Side-chain variants of a minibinder against the chaperone CesT

A glutamine on a β-strand of the target lies where the binder's first helix and its C-terminal loop come together on the protein surface. The target is a Tir chaperone family protein, CesT, from Pseudomonas, and the sequence used may represent one domain of it. All structures and binding outcomes described here come from computational prediction, not from measurement.

Target sequence: MMDSQAVDTQAFLDAFMTLMQECAMPLFEEARTYAQGAGLEVRLELHGAEKASPGLCLLVNYPDGQLEHGFNSCCITAEPSLQKVLHEDFYSDSNQRRVQRGKLASINQMVLHTRLATFFQTAFGLQPDYIAKQHPTGFW

Starting binder, a 66-residue minibinder: NIPGAYVLANIAYRLDFLEDYMAEELPGVLSAGDAREIRRRYKDFLVKKYKSHFDIPDSVDFSVFD

A model of the two together, with the target as the first chain:
């Protein structure tokens, strides 16, 4: 029988991966389509539960900036042993990283749309209209 | 890295967007007082939600949005 901590860690990871597939992935796929339409080079990477840092990363750069020379990233990863979610943005031009730890509840449409909008504005000076049109009902 | 900078930036973005929307798209629809009250209620909502979702240090000062 697994002890209480091992059960809690597995339950957390299962819930995290469900949120990645059902909540985060659709939002990050919209962001990928938006970035491609804006002429950016974009890659969306999903890392499974078996990986050291399970989660989802959106990597974006200008076409002439090549990803190996400087990419911008917007990532959500699990810290299963801490039962935390790590929200991390990286901006290559300023070499700046923004990091915030949260609960599973931090993985929701309001938070992720705000992160993605802020990411595109900070990294590229863009304002994704598709996010503005999808604000939660009653909270413009 | 400044404590809470991520959260403050996210809340600032949403409040700026709301202010711009009310000024640009709803001229003459809302009184200045109504607009201030809507912003205040939305700020309180955002602060409550982010506090419930994230590990925010007690030192973070949300009154910067007042």
């Amino acid at each position: 029988m697994m002890d209480s901590q091992a059960v809690d860690t597995q339950a957390f990871l299962d819930a995290f991966m469900t949120l990645m597939q059902e909540c985060a992935m659709p939002l990050f796929e919209e962001a990928r389509t938006y970035a491609q339409g804006a002429g950016l080079e974009v890659r969306l990477e999903l890392h499974g539960a078996e990986k050291a840092s399970p989660g989802l990363c959106l990597l974006v750069n200008y076409p002439d900036g090549q990803l190996e020379h400087g990419f911008n990233s917007c990532c959500i990863t699990a810290e299963p042993s801490l039962q935390k979610v790590l929200h991390e943005d990286f901006y290559s031009d300023s070499n700046q990283r923004r990091v915030q730890r949260g609960k599973l509840a931090s993985i929701n449409q309001m938070v992720l749309h705000t992160r993605l909008a802020t990411f595109f504005q900070t990294a590229f000076g863009l304002q994704p209209d598709y996010i503005a049109k999808q604000h939660p009902t009653g909270f413009w | 890295n400044i404590p809470g900078a991520y959260v403050l930036a996210n809340i600032a973005y949403r409040l700026d967007f709301l202010e711009d929307y009310m000024a640009e798209e709803l001229p003459g629809v809302l009184s200045a007082g109504d607009a201030r009250e809507i912003r205040r209620r939305y700020k309180d909502f955002l602060v409550k939600k982010y506090k419930s979702h994230f590990d925010i240090p007690d030192s973070v000062d949300f009154s910067v949005f007042d």

That glutamine is target Gln100, and the site extends from it over neighbouring strands and helices to a loop bearing target Phe139. Each variant is made from the best design so far and compared with it.

(1) His53→Asn alters the end of binder helix 2, where the histidine rests against target Ala105 and Ser106, hydrogen-bonds to Asn108 and makes a backbone hydrogen bond with Lys103. Binding-wise, the variant is predicted to be greatly impaired. No reliable bound arrangement emerges. The smaller, polar amide may cover Ala105 and Ser106 too poorly, and the histidine is retained.

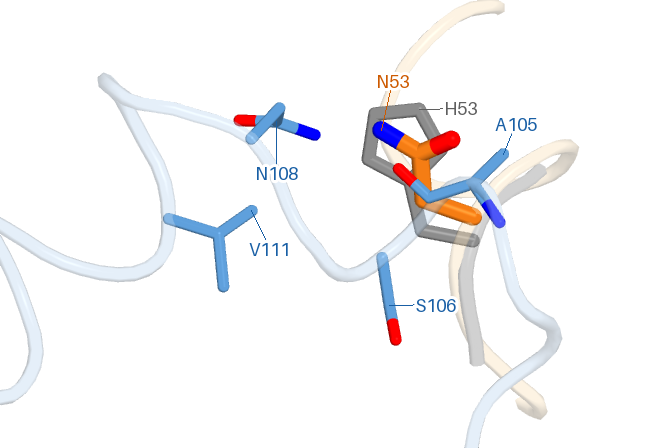
His53→Asn beside target Ala105, Ser106 and Asn108, with the old side chain in gray, the new one in orange and target residues in blue. Here and below, any dashes link polar atoms that lie close in one sampled model; a bond that most other predictions lack is treated as absent in the text.

(2) Phe54→Ser changes the adjoining binder loop residue, whose ring lies among target His87, Gln100, Ser106 and Val111. Predicted target binding is sharply diminished. The complex can no longer be modelled with confidence, probably because serine leaves the ring's space empty. Phe54 stays.

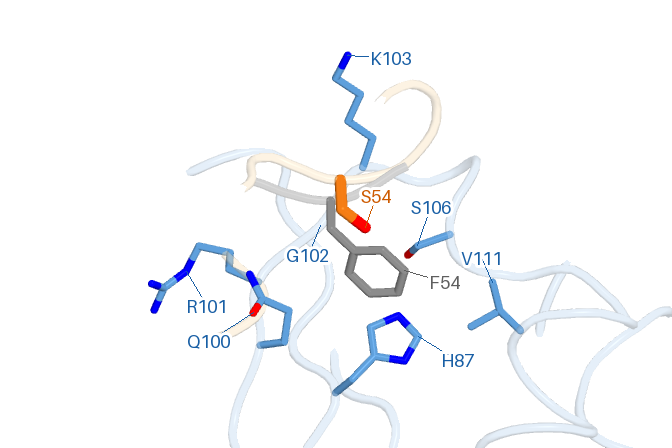
Phe54→Ser, laid onto the earlier design's pose, near target His87, Gln100, Ser106 and Val111.

(3) Tyr13→His replaces a ring on binder helix 1 that contacts target Ala117. The computed affinity is compromised. Histidine touches both Ala117 and Thr118 and hydrogen-bonds to the latter, while binder Arg14 gains a hydrogen bond to the backbone of target Trp140. These additions do not explain the loss, though a larger, less polar ring may suit this helical surface better. The mutation is dropped.

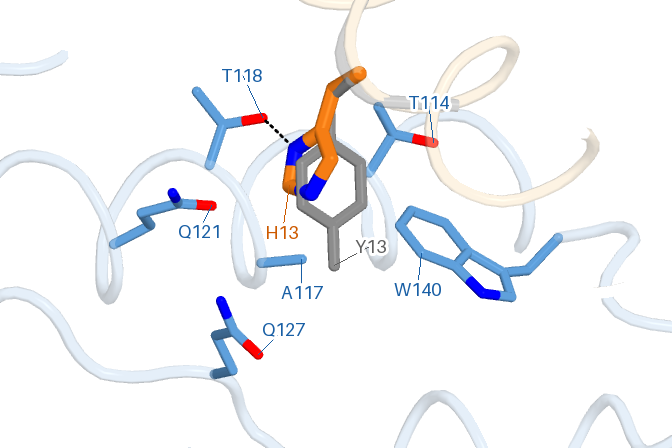
Tyr13→His near target Thr114, Ala117, Thr118 and Trp140.

(4) Phe54→Glu puts an acid in place of the ring that meets target His87, Gln100, Ser106 and Val111. Introduced into the binder, it gives a predicted affinity that is severely compromised. The binder's placement becomes uncertain. Burying a charge beside Val111 is likely to be costly, and the mutation is discarded.

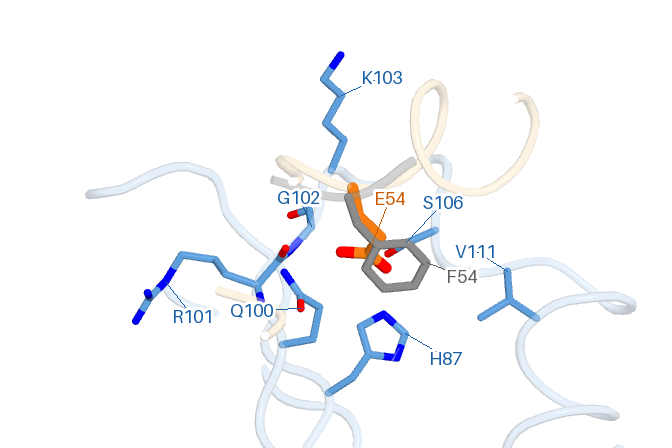
Phe54→Glu, superimposed on the earlier design's pose, among target His87, Gln100, Ser106 and Val111.

(5) Phe54→Trp offers a larger aromatic side chain to the same target residues. The variant is modelled as binding far more weakly. It has no dependable docked structure, which suggests that the indole is too large for the space between the target's strands and helix. Phenylalanine is again retained.

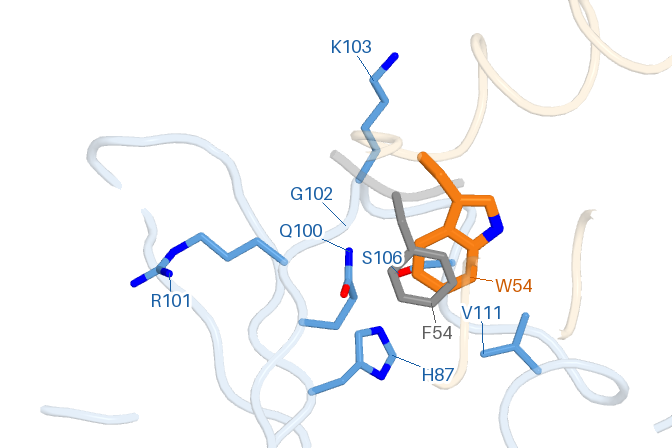
Phe54→Trp with target His87, Gln100, Ser106 and Val111.

(6) Phe54→Ile exchanges that ring, with its contacts from target His87 to Val111, for a branched aliphatic group. Expected binding is greatly diminished, and the mutation is set aside. Once more the prediction settles on no convincing complex. Taken together, the substitutions imply that hydrophobicity is insufficient here and that the size and flat shape of phenylalanine both matter.

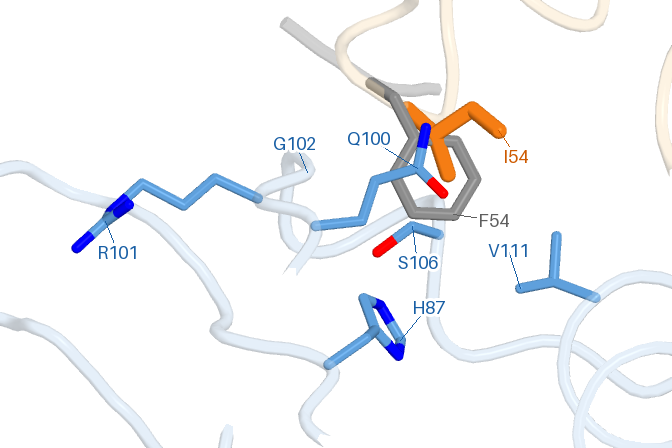
Phe54→Ile with target His87, Gln100, Ser106 and Val111.

(7) Asn10→Ser shortens a residue of binder helix 1 that sits against target Thr114. The predicted affinity is improved. Serine only grazes Thr114, so the gain does not come from a new contact at this position. A smaller side chain may let the helix settle more comfortably, or avoid burying an unpaired amide. This variant becomes the best design so far.

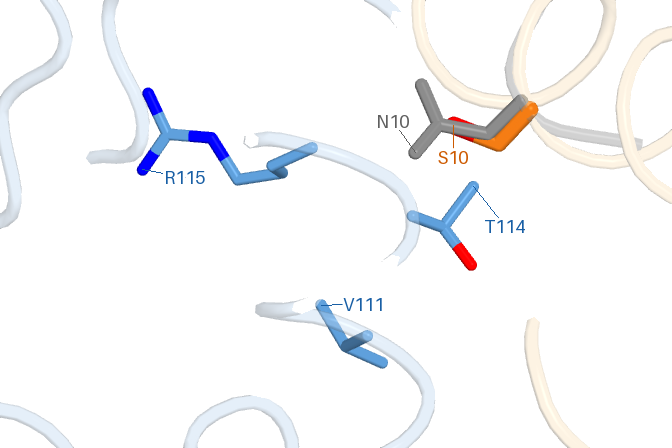
Asn10→Ser facing target Val111, Thr114 and Arg115.

(8) Ala9→Leu enlarges the neighbouring binder residue, which makes only glancing contact with target Arg98. The mutation gives a computed affinity that is heavily compromised. No trustworthy binding mode is found. The sparse contacts of alanine do not account for this, although a longer side chain may crowd the target or disturb the binder's own fold. Ala9 remains.

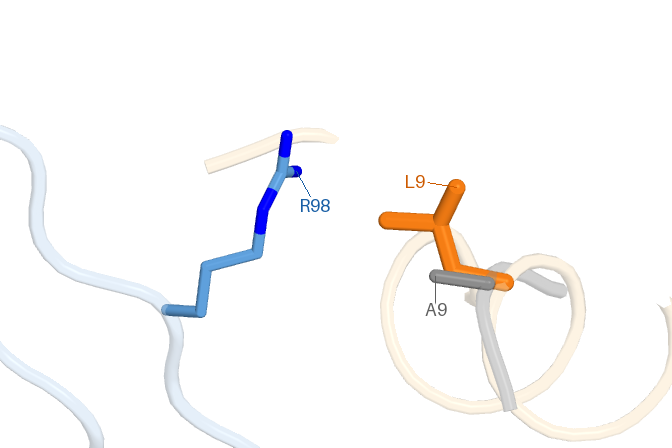
Ala9→Leu next to target Arg98.

(9) Ala9→Lys places a long, basic side chain at the same light contact with target Arg98. In terms of predicted binding, the variant is badly impaired. Its position on the target is again unresolved. Repulsion from Arg98 could contribute, but uncharged leucine fares poorly too, making size the simpler shared explanation. The mutation is not kept.

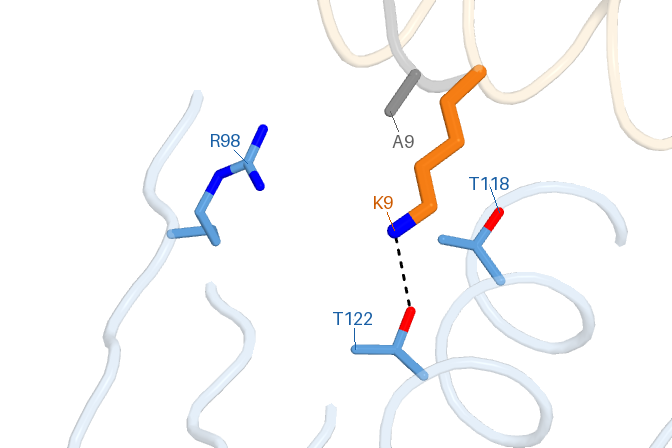
Ala9→Lys near target Arg98, Thr118 and Thr122.

(10) Phe45→Tyr adds a hydroxyl to a ring on binder helix 2 that leans on target Phe139. Modelled target binding is essentially preserved. Tyrosine leaves Phe139 and brushes Met110, while binder Leu18 takes up contact with Phe139 and binder Tyr21 reaches target Thr137. This edge of the interface seems able to trade one contact for another. The best design so far keeps Phe45.

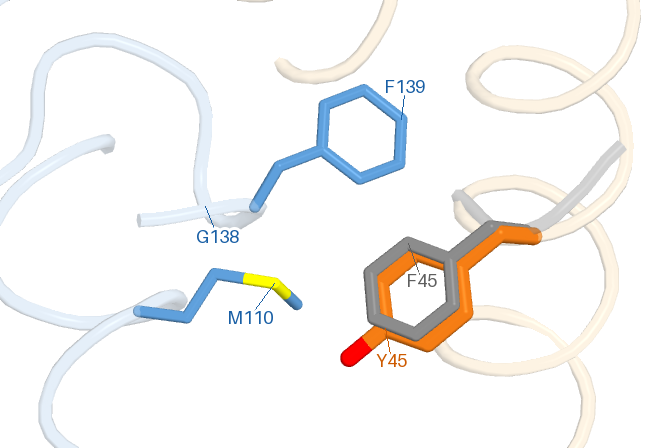
Phe45→Tyr near target Met110, Gly138 and Phe139.

(11) His53→Leu makes an aliphatic residue of the histidine that covers target Ala105 and Ser106 and hydrogen-bonds to Asn108. The expected affinity is improved. Leucine keeps the Ala105 and Ser106 contacts and the backbone bond with Lys103, but gives up the bond to Asn108. Binder Ser52 gains a backbone hydrogen bond to target Lys103, and binder Tyr50 loses contact with target Val111. Since the similarly shaped but polar asparagine does so poorly, nonpolar coverage probably matters more here than side-chain hydrogen bonding. Leu53 is carried forward with Ser10.

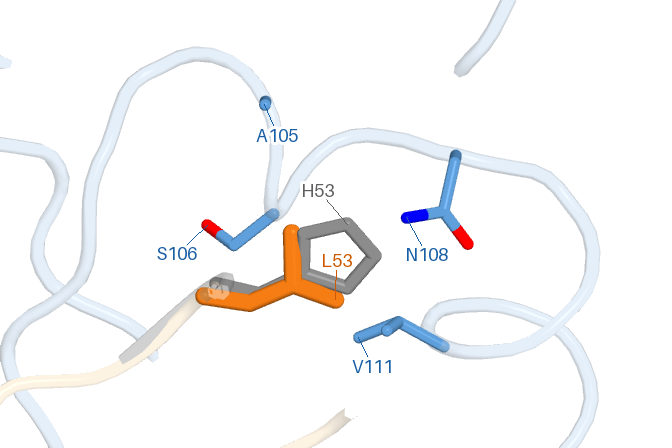
His53→Leu beside target Ala105, Ser106, Asn108 and Val111.

(12) Tyr42→Ile removes a ring from binder helix 2 that, in the current design, lies against target Trp140. Introduced into the binder, the mutation gives a predicted affinity that is roughly conserved. Isoleucine contacts Thr137 instead, suggesting that the target's C-terminal stretch accepts different partners. Tyr42 is left in place.

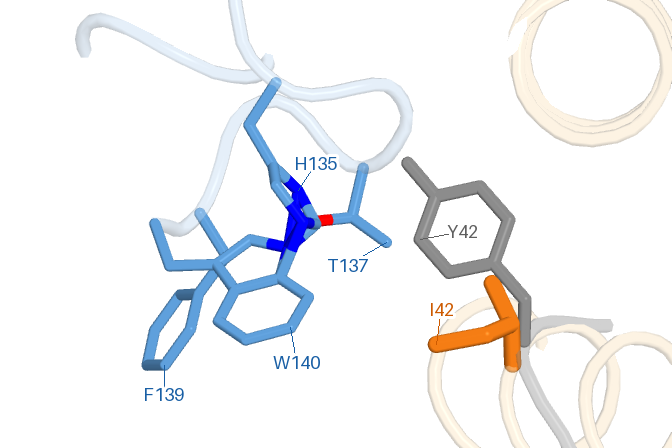
Tyr42→Ile near target His135, Thr137, Phe139 and Trp140.

(13) Phe45→Tyr is now made in the Leu53 background, where the phenylalanine has no persistent contact with the target. Computed binding is about unchanged. Tyrosine has no lasting contact either, although binder Leu18 and Tyr21 both come to rest on target Phe139. The rearrangement brings no apparent net benefit and the mutation is not adopted.

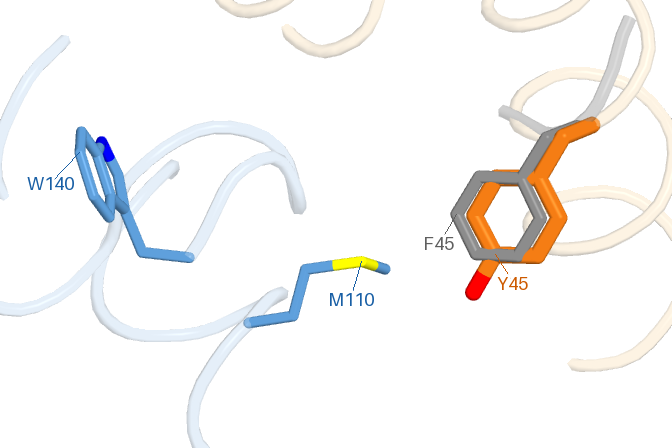
Phe45→Tyr in the Leu53 background, with target Met110 and Trp140.

(14) Arg14→Lys swaps basic residues on binder helix 1, where arginine lies along target Met110 and hydrogen-bonds to Thr114. Target binding is predicted to be largely preserved. Lysine keeps both interactions and also presses against Thr114. A long chain ending in a hydrogen-bond donor appears to be sufficient. With no clear gain, Arg14 stays.

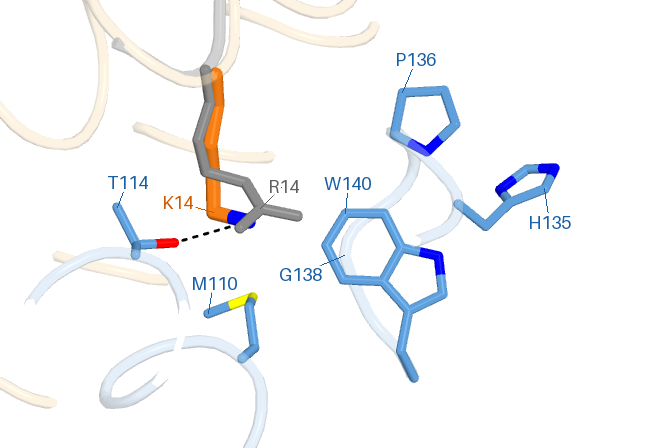
Arg14→Lys with target Met110, Thr114, His135 and Trp140.

(15) Phe45→Leu takes the ring away from a binder position that currently lacks a stable target contact. The modelled affinity is practically unaltered. Leucine skims target Phe139, and binder Tyr42 picks up target Thr137. Like the tyrosine variants, this points to a peripheral role for position 45, and phenylalanine is kept.

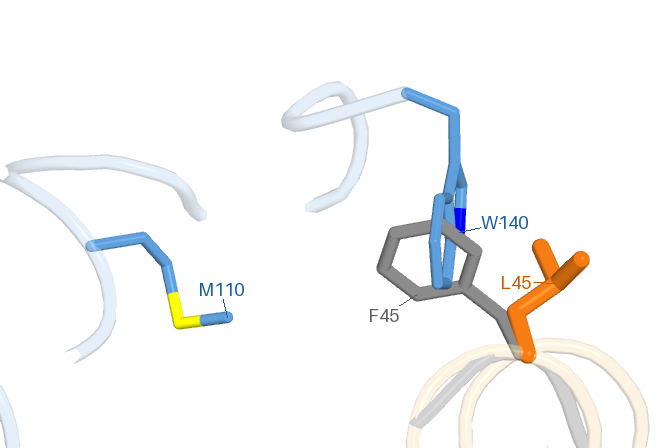
Phe45→Leu with target Met110 and Trp140.

(16) Ser52→Ala removes a hydroxyl near the end of binder helix 2, from a residue whose backbone hydrogen-bonds to target Lys103. The mutation gives an expected affinity that is more or less conserved. Alanine makes the same bond, as is reasonable for an interaction of the main chain. Ser52 is retained.

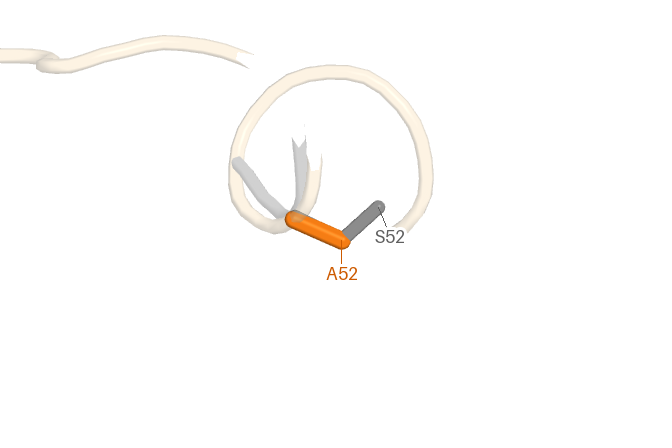
Ser52→Ala, with no target residue close enough to be drawn.

(17) Tyr50→Leu shortens a side chain on binder helix 2 that rests on target Met110. Binding-wise, the variant is predicted to be impaired. Leucine maintains no contact with the target. It probably lacks the reach and the broad face with which an aromatic ring meets methionine, and the mutation is dropped.

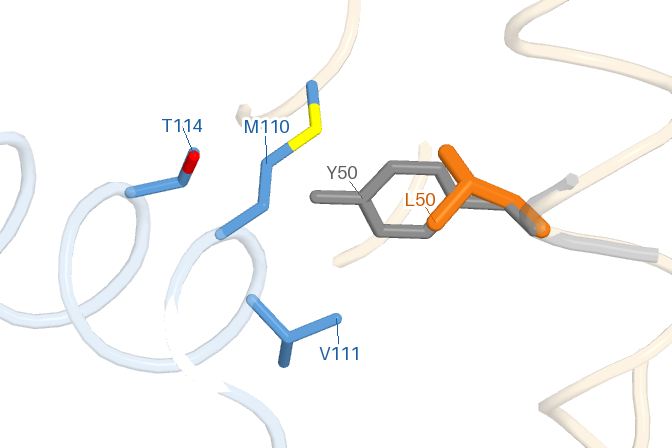
Tyr50→Leu opposite target Met110, Val111 and Thr114.

(18) Tyr6→Met puts a flexible side chain near the start of binder helix 1, where the ring currently contacts target Gln100 and Arg115. Predicted target binding is enhanced. Methionine keeps both partners and also reaches His87, Glu88, Asp89 and Arg98. Its unbranched chain can presumably follow the surface of the strands more closely than a rigid ring. The mutation is carried forward.

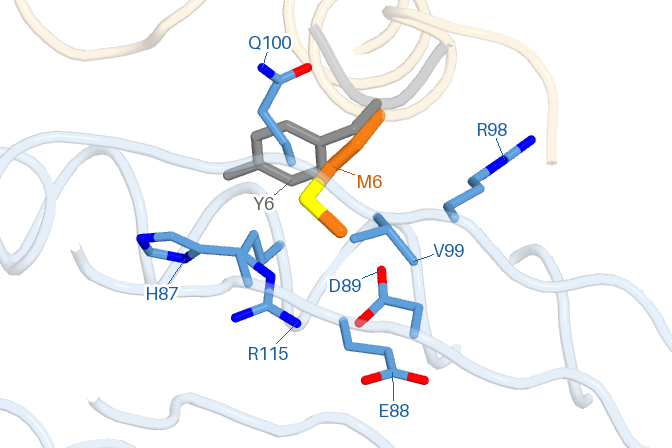
Tyr6→Met among target His87, Glu88, Asp89, Arg98, Gln100 and Arg115.

The best design overall is Tyr6→Met/Asn10→Ser/His53→Leu. It is predicted to bind far better than the starting design, and its interface is modelled with confidence.

Final sequence: NIPGAMVLASIAYRLDFLEDYMAEELPGVLSAGDAREIRRRYKDFLVKKYKSLFDIPDSVDFSVFD

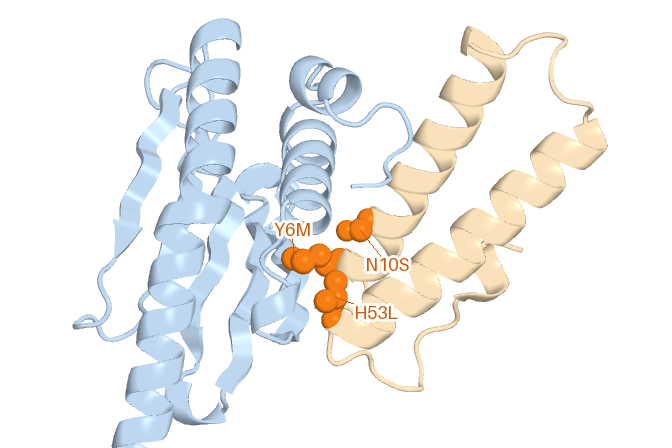
The whole final complex, with the target in pale blue, the binder in pale orange and the side chains that differ from the start as orange spheres.

The predictions favor a binder anchored where the target's strands meet the helix bearing Ser106 and Val111. Binder position 54 calls for phenylalanine, since the smaller, charged, branched and larger replacements tried all do much worse. Position 53 prefers leucine over polar residues against target Ala105 and Ser106, and position 6 prefers a flexible methionine across the strands around target His87 and Gln100. Backbone hydrogen bonds from binder residues 52, 53 and 55 accompany this packing, as does a salt bridge from binder Asp55 to target Lys84, although their contributions are not tested.

Around the target helix bearing Met110 and Ala117, the predictions favor tyrosine at binder positions 13 and 50, a long donor such as arginine or lysine at 14, and small residues at 9 and 10. Positions 42, 45 and 52 tolerate the substitutions tried without benefiting from them. The changes to avoid are added bulk at 9, asparagine at 53, replacement of Phe54, and shortening the tyrosines at 13 and 50, even when a new hydrogen bond is on offer.